The surface that the nanobody covered ran across helices, strands and adjoining loops of a bacterial transcription regulator, a PadR N-terminal domain-containing protein. Structures and outcomes alike came from computational prediction, and nothing was measured at the bench.

Target sequence: MPRKDSIDIGELTDSAFYILSSVIEEKHGYLIMKTIEKFTNNEVVIGPASLYTTLKKLLAAELVVLSSDTDESKKVYKITEKGTEMLKKAIERKKQMVKFAEKFLG

Starting nanobody: DVQLVESGGGLVQPGGSLRLSCAASGRDISDDIMGWFRQAPGKAREFVVAIFWDGGTIDAVSLEGRFTISRDNAKNTVYLQINSLRPEDTAVYYCASEDPYSGGGLRSEEDVDYWGQGTLVTVSS

Predicted starting complex, target first:
Amino acid sequence: MPRKDSIDIGELTDSAFYILSSVIEEKHGYLIMKTIEKFTNNEVVIGPASLYTTLKKLLAAELVVLSSDTDESKKVYKITEKGTEMLKKAIERKKQMVKFAEKFLG
Amino acid sequence: DVQLVESGGGLVQPGGSLRLSCAASGRDISDDIMGWFRQAPGKAREFVVAIFWDGGTIDAVSLEGRFTISRDNAKNTVYLQINSLRPEDTAVYYCASEDPYSGGGLRSEEDVDYWGQGTLVTVSS
């Protein structure tokens, strides 16, 4: 069961990281959840309330947009250029976090 | 034919409580996003609260936690518990549902696939 991160290093939360990654190719909310579950072998499960709350924050921060799909009943989300840049930075920071920890685990 | 039928509205004193029910027929709502909207006289219809298939909820922050949604999938029914009623809560309350594949999260009228006819709650002033 995913938990809210209690540590924010000034970047994406873990949930936002997974959600943002999943919408590099545009997806509606249900498929976002299923994609995350599938590719993490159910180790990361983001409930729908958390998903839609996070998507609202990502939209407000302009890290995602809704695809222009005004006559459909489905809302489809896609990462923006700004979101892609943020995701790339988050990836690099996570690599450095792993290297730091591995230095001491031996 | 999908129908959402609200009940439980009525006249109530300030500070009182009411429990509204919404019975669904023609569709199993177990996997739907269910919620409540309300429309005060002369105002636009506004989001109140939603509940997801896993029991997670989202509510309008301005309502200060006085509105609690729950669901009973065995009865194909959702409920709205309204506590500490105020005159400004006077409105027609609408049950709403959204197909989980629609992906809007039931936050605005555009997300709604099925509406009930509404039930009136009047809080005396």
């Amino acid at each position: 069961m995913p938990r809210k991160d209690s540590i924010d290093i000034g970047e994406l939360t873990d949930s936002a990281f997974y959600i943002l990654s999943s919408v590099i190719e545009e997806k509606h909310g249900y498929l976002i959840m299923k994609t995350i579950e599938k590719f993490t072998n159910n180790e990361v499960v983001i409930g729908p309330a958390s998903l839609y709350t996070t998507l609202k924050k990502l939209l407000a921060a302009e890290l995602v947009v809704l695809s222009s799909d005004t006559d459909e009943s489905k809302k489809v989300y896609k990462i923006t250029e700004k979101g892609t840049e943020m995701l790339k930075k988050a990836i690099e920071r996570k690599k450095q976090m792993v290297k730091f920890a591995e230095k001491f685990l031996g | 034919d999908v129908q959402l039928v609200e009940s439980g509205g009525g006249l109530v004193q300030p500070g009182g409580s009411l429990r509204l029910s919404c019975a669904a027929s023609g569709r199993d709502i177990s996997d739907d996003i269910m919620g409540w909207f309300r429309q005060a006289p002369g105002k636009a219809r506004e989001f109140v609260v939603a509940i997801f298939w896993d029991g997670g909820t989202i509510d309008a922050v301005s309502l200060e936690g006085r509105f609690t949604i729950s669901r009973d999938n065995a009865k194909n029914t959702v409920y709205l518990q309204i506590n500490s009623l105020r005159p400004e809560d006077t409105a027609v309350y609408y049950c709403a549902s959204e197909d989980p594949y629609s992906g809007g999260g039931l936050r605005s009228e555009e997300d709604v696939d099925y509406w009930g006819q509404g039930t009136l709650v009047t809080v005396s002033s």

Residues are numbered sequentially along each chain, without an antibody numbering scheme. The target's helices contributed G29, Y30, M33, P48, A49, Y52, T53, L55, K56 and L59 to the site, its strands L66, K75 and Y77, and its loops H28, G47, S73 and K74. All mutations were in the binder, and each mutant was made from, and compared with, the best design so far. The starting nanobody could not be placed reliably on the target, so its contacts were unknown.

## Mutant 1

Two neighbours in CDR2 changed, T to R at position 57 and I to N at position 58. Neither had known contacts. The mutant ranked lower and was set aside. Its placement remained uncertain, leaving no way to tell whether the added charge or the lost hydrophobic side chain mattered.

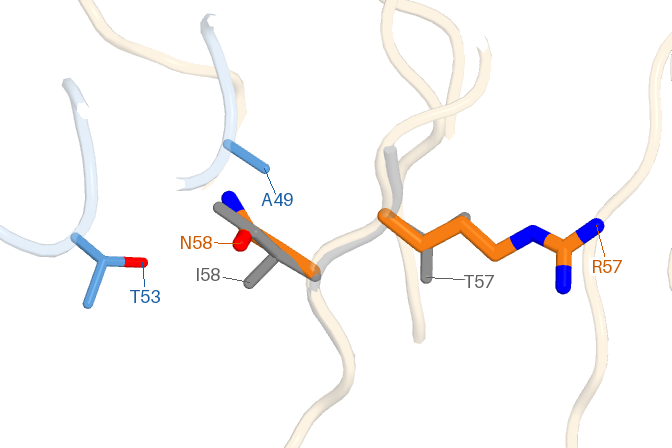
T to R at position 57 and I to N at position 58 near target A49 and T53, with old side chains gray, new ones orange and target residues blue. In every panel, a dashed line is a polar contact in that particular model; the discussion ignores those that don't recur across predictions.

## Mutant 2

D to G at position 54 removed an acidic CDR2 side chain with no established partner. This ranked lower than the start, again without a dependable pose. Glycine may have loosened the loop, but no contacts supported that guess.

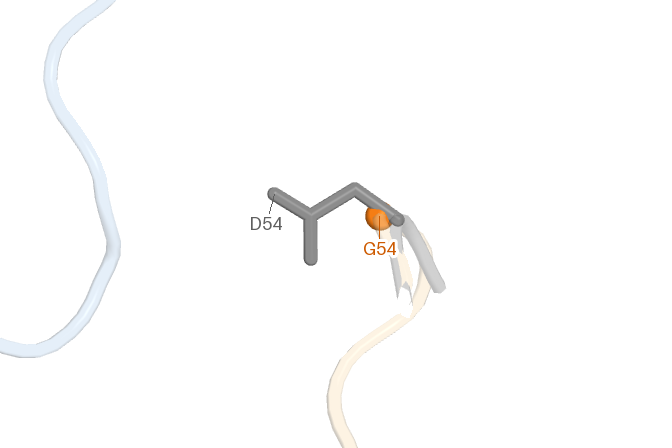
D to G at position 54, with the old binder laid onto the new pose and no target residue close enough to draw.

## Mutant 3

T to S at position 57 trimmed a methyl group from a CDR2 residue whose contacts were unknown. The ranking held about level, and the start was retained. Serine kept the hydroxyl, and this small change left the docking unresolved.

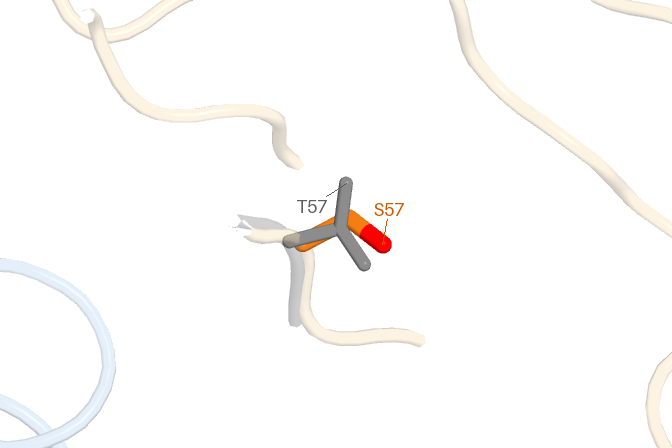
T to S at position 57, with no target residue close enough to draw.

## Mutant 4

Two glycines of unknown interface role gained polar side chains: G to S at position 56 in CDR2 and G to Q at position 105 in CDR3. The pair ranked lower and produced no reliable complex. Glycine permits turns that other residues strain to make, so either loop could have suffered.

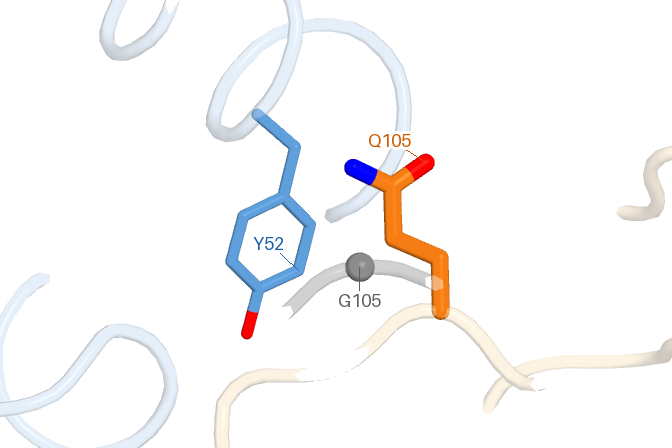
G to Q at position 105, shown with target Y52.

## Mutant 5

This mutant combined I to D at position 58 in CDR2 with G to R at position 104, G to S at position 105 and D to R at position 113 in CDR3. None of the old residues had a known partner. It ranked lower. The binder still had no settled position, and the decline could not be traced to any one mutation.

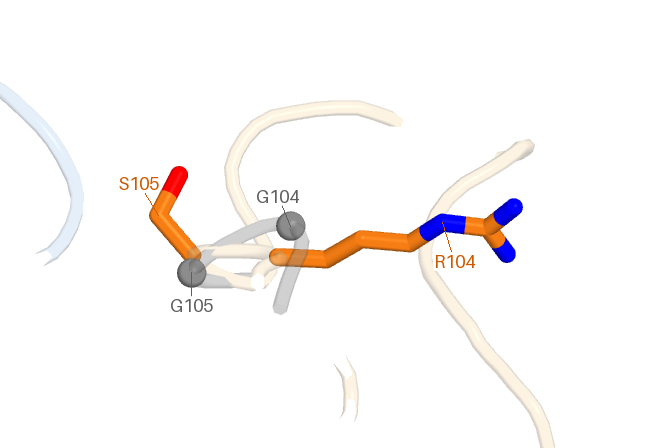
G to R at position 104 and G to S at position 105, with the old binder laid onto the new pose and no target residue close enough to draw.

## Mutant 6

D to P at position 54 put a rigid ring in place of the CDR2 aspartate, whose contacts were still undefined. The result ranked lower, with the pose unresolved. Since both flexible glycine and rigid proline had fared poorly here, the aspartate itself may have been useful, perhaps in shaping the turn.

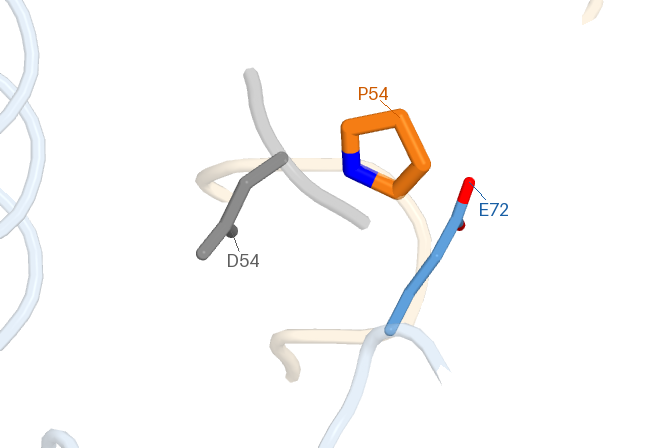
D to P at position 54 near target E72, with the old binder laid onto the new pose.

## Mutant 7

Tyrosines entered two loops, through F to Y at position 52 in CDR2 and G to Y at position 103 in CDR3. Neither old residue had a trustworthy contact. Together they ranked lower. No credible interface emerged to explain why, and their effects could not be separated.

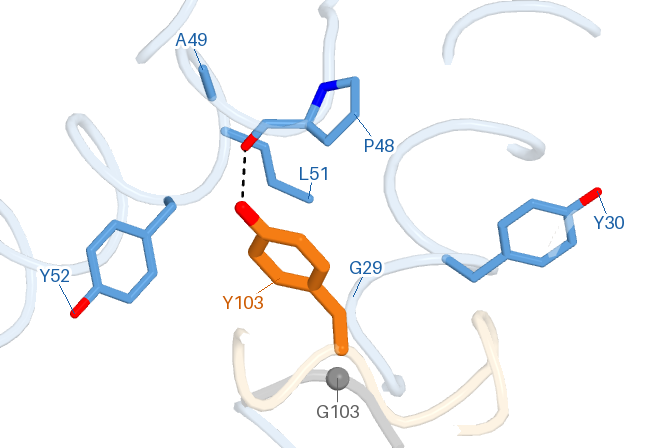
G to Y at position 103 among target G29, Y30, P48, A49, L51 and Y52.

## Mutant 8

Within CDR3, Y to H at position 101 accompanied G to F at position 103, both at sites without known partners. The ranking was essentially unchanged, and neither mutation was kept. With the docking still uncertain, this was weak evidence that the positions tolerated change.

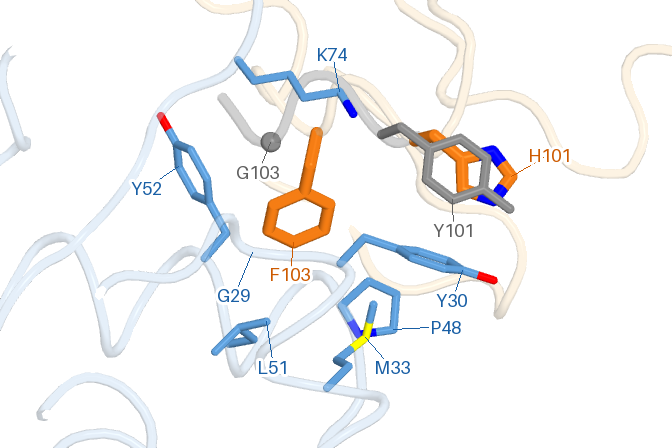
Y to H at position 101 and G to F at position 103, with target residues including Y30, M33, P48, Y52 and K74.

## Mutant 9

F to I at position 52 removed a CDR2 aromatic ring, while G to N at position 103 added an amide to CDR3. The old contacts were unknown. This mutant ranked lower and gave no reliable pose from which to infer a cause. The starting nanobody remained the best design so far.

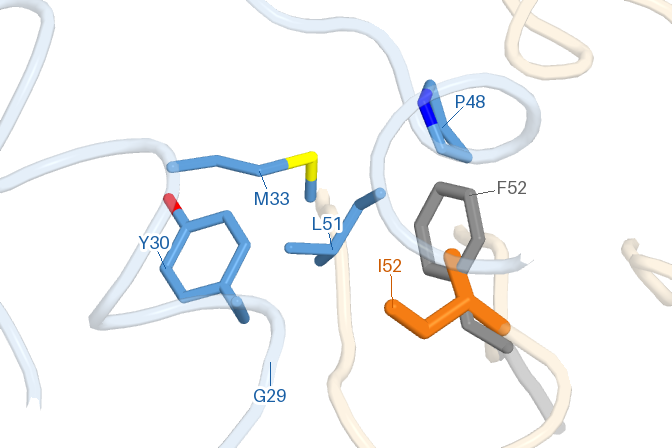
F to I at position 52 near target G29, Y30, M33, P48 and L51, with the old binder laid onto the new pose.

## Mutant 10

P to R at position 100 exchanged a CDR3 proline, with no assignable contacts, for a long, positively charged side chain. The mutant ranked far higher and became the best design so far. The complex now had a credible pose, in which binder R100 lay against target Y30 and hydrogen-bonded to it. An aromatic ring suits both arginine's hydrocarbon stem and its charged tip, so this contact plausibly anchored the loop. Removing proline's backbone constraint might also have helped.

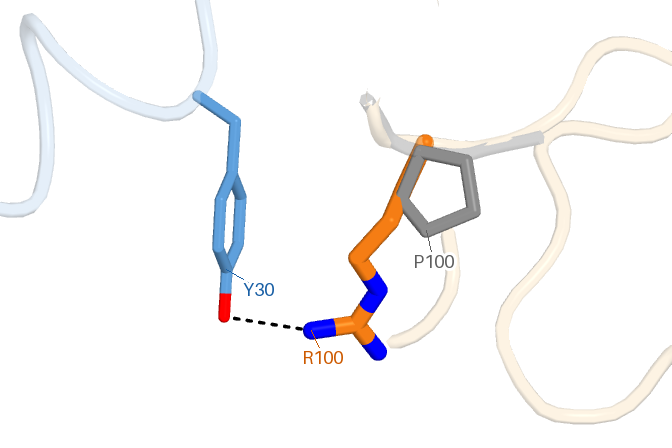
P to R at position 100, shown with target Y30.

## Mutant 11

G to W at position 56 placed the largest side chain where a CDR2 glycine had only grazed target A49. It ranked far lower. The reliable pose disappeared, perhaps because the ring had no room beside the target helix or because the turn needed glycine. G56 stayed.

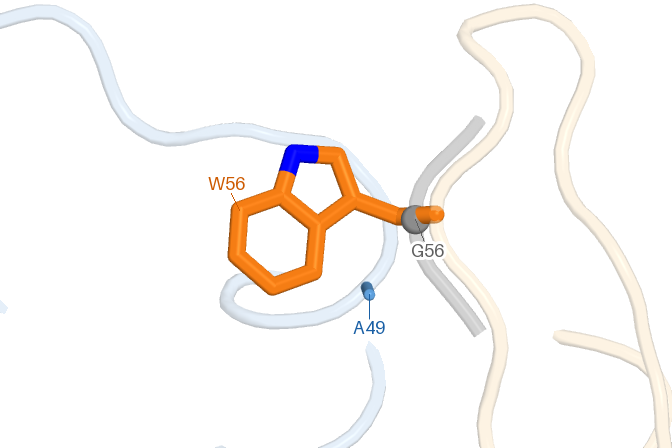
G to W at position 56, shown with target A49.

## Mutant 12

R to G at position 100 removed the CDR3 side chain that rested on and hydrogen-bonded to target Y30. The mutant ranked far lower, and its placement became uncertain. As glycine also lacks proline's constraint, the earlier gain probably came from arginine's side chain rather than from freeing the backbone alone.

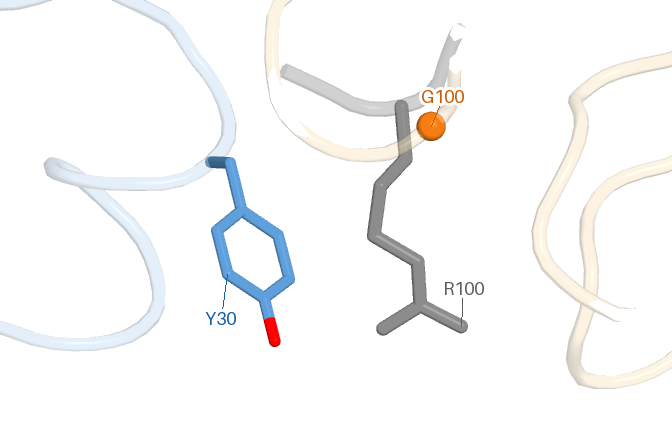
R to G at position 100 beside target Y30, with the mutant laid onto the earlier design's pose.

## Mutant 13

I to V at position 29 shortened a CDR1 residue that had no consistent contact with the target. The two designs ranked about equally, so I29 was retained. Valine made no lasting contact either, as expected for a conservative change outside the interface.

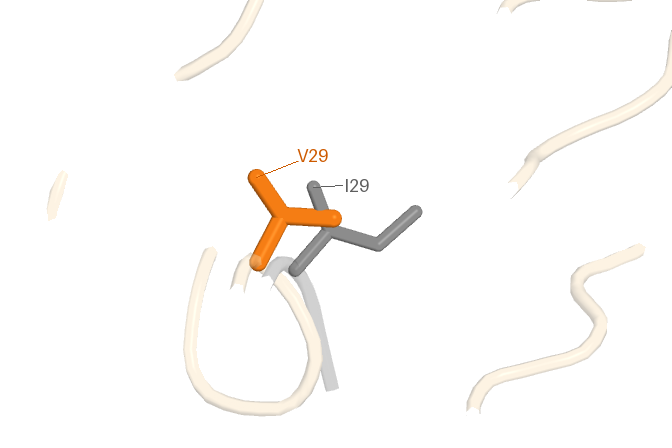
I to V at position 29, with no target residue close enough to draw.

## Mutant 14

D to T at position 28 in CDR1 came with three CDR3 mutations: G to T at position 104, R to I at position 107 and E to D at position 109. Binder D28 and E109 had no persistent contacts. G104 had brushed target Y52, K75 and Y77, while R107 lay against target K56, bringing two positive charges together.

The mutant ranked higher, and all four mutations were carried forward. Binder T104 settled against target L66 and K75, with a backbone hydrogen bond to Y77. Binder I107 met target K56 and L59, while T28 and D109 stayed clear of the target. Elsewhere, binder I58 gained contact with target Y52, and the backbone hydrogen bond from binder G103 moved from target Y77 to Y52. The hydrogen bond from binder R100 to target Y30 was lost, as was the backbone pairing of binder S102 with target K75.

Relief of charge repulsion and fuller packing against the target's leucines were likely contributors, although no mutation was isolated here.

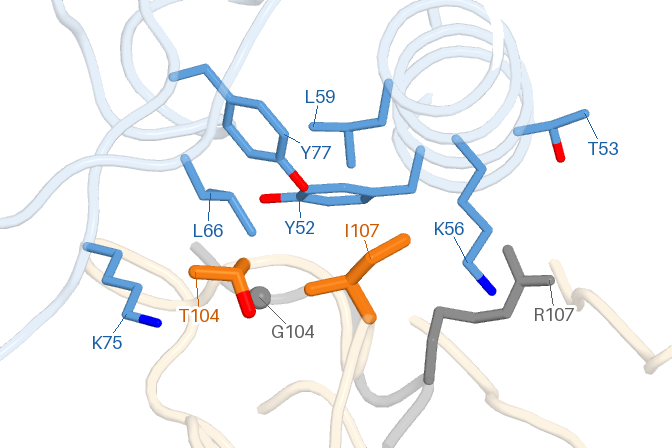
G to T at position 104 and R to I at position 107, with target Y52, T53, K56, L59, L66, K75 and Y77.

## Mutant 15

G to E at position 105 added an acidic side chain to a CDR3 residue in light contact with target Y52. This ranked far lower, and the binder no longer docked dependably. Although the site was rich in lysines, the negative charge brought no net benefit. The loop may have needed glycine's small size or flexibility, consistent with the mixed mutants that carried glutamine or serine here.

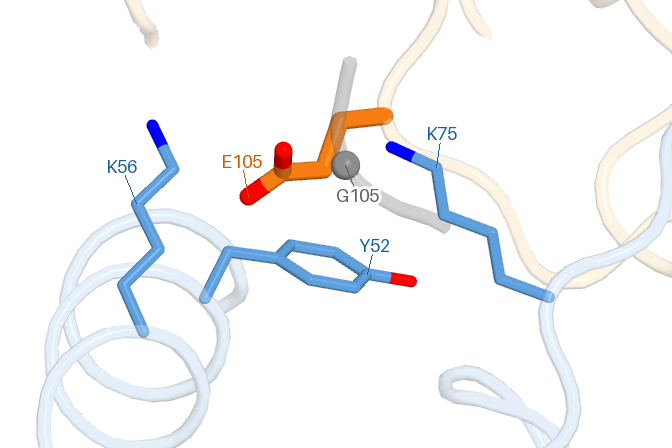
G to E at position 105, with target Y52, K56 and K75.

## Mutant 16

F to Y at position 52 was paired with R to K at position 100. In CDR2, binder F52 had rested against target P48, A49 and Y52, and in CDR3, R100 had lain on target Y30. The combination ranked higher and became the best design so far.

Both new residues kept those partners. Binder D111 gained contact with target K74 and a hydrogen bond to the backbone of K75, while binder G103 lost its backbone bond to target Y52. A subtle repositioning of CDR3 may explain the gain, but neither mutation could be credited alone. The same tyrosine had appeared in mutant 7, which differed in carrying Y103 and P100 and lacked a reliable pose.

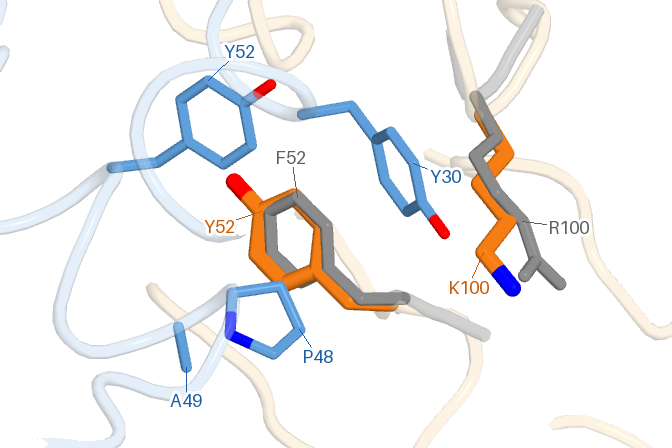
F to Y at position 52 and R to K at position 100, with target Y30, P48, A49 and Y52.

## Mutant 17

T to F at position 104 enlarged the CDR3 residue that sat against target L66, K75 and Y77 and hydrogen-bonded to Y77 through its backbone. The mutant ranked far lower and was dropped. Phenylalanine reached the same residues but lacked that bond. Binder S102 also lost its backbone bond to target H28, and binder D111 lost its packing and backbone bond with target K74. The larger ring probably displaced the loop from the strands.

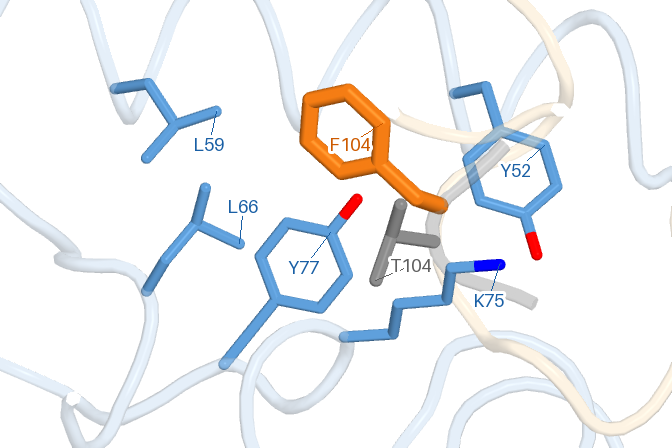
T to F at position 104, with target Y52, L59, L66, K75 and Y77.

## Mutant 18

Y to F at position 52 and T to G at position 104 restored two starting residues. Binder Y52 had covered target P48, A49 and Y52, while T104 had contacted target L66, K75 and Y77. The double reversion ranked far lower and was not kept.

Binder F52 retained the tyrosine's partners, whereas G104 kept only the backbone bond to target Y77. Binder S102 traded its bond to target H28 for backbone pairing with K75, and binder D111 lost its hold on target K74. Missing threonine packing was a plausible cause, though the loss of the tyrosine hydroxyl could also have contributed.

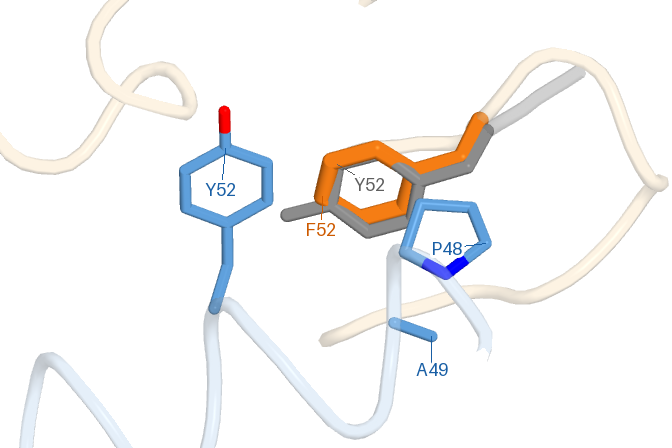
Y to F at position 52, with target P48, A49 and Y52.

## The best design overall

Mutant 16 was the best design, ranking far higher than the start with a confidently predicted interface. It carried T28, Y52, K100, T104, I107 and D109 as its changes.

Final nanobody: DVQLVESGGGLVQPGGSLRLSCAASGRTISDDIMGWFRQAPGKAREFVVAIYWDGGTIDAVSLEGRFTISRDNAKNTVYLQINSLRPEDTAVYYCASEDKYSGTGLISDEDVDYWGQGTLVTVSS

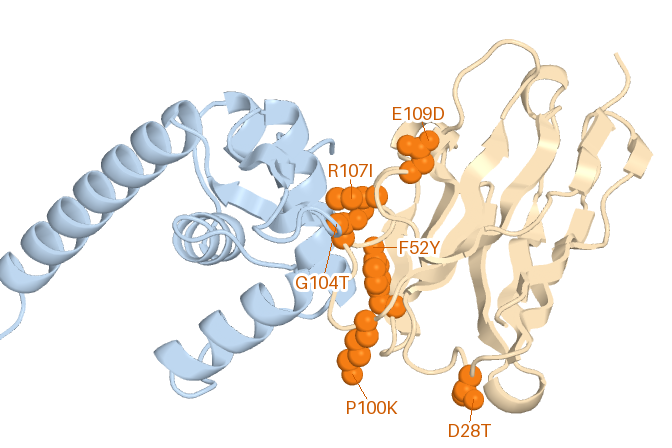
The whole final complex, with the target pale blue, the binder pale orange and side chains that differ from the start as orange spheres.

## What the predictions favored

The clearest preference was for a long, positively charged side chain at binder position 100, arginine or lysine, against target Y30. Binder Y101 and W53 also met Y30, with W53 extending to target M33 and P48. The target patch of P48, A49 and Y52 accommodated an aromatic residue at binder position 52, tyrosine in the best design, flanked by binder D54 on P48 and I58 on A49.

Against target L66, K75 and Y77, the predictions favored compact threonine at binder position 104, with its backbone bonded to Y77. Hydrophobic I107 suited target L55 and K56, though it was never tested alone. Binder D111 engaged target K74 and K75, binder D113 formed a salt bridge with K74, and the backbone of binder S102 bonded to target H28.

In the binder, the predictions argued against proline or glycine at positions 54 and 100, a bulky ring at 56 or 104, and glutamate at 105, with glycine the safest choice at both 56 and 105. Less directly, they discouraged glycine at 104 and a positive charge facing target K56.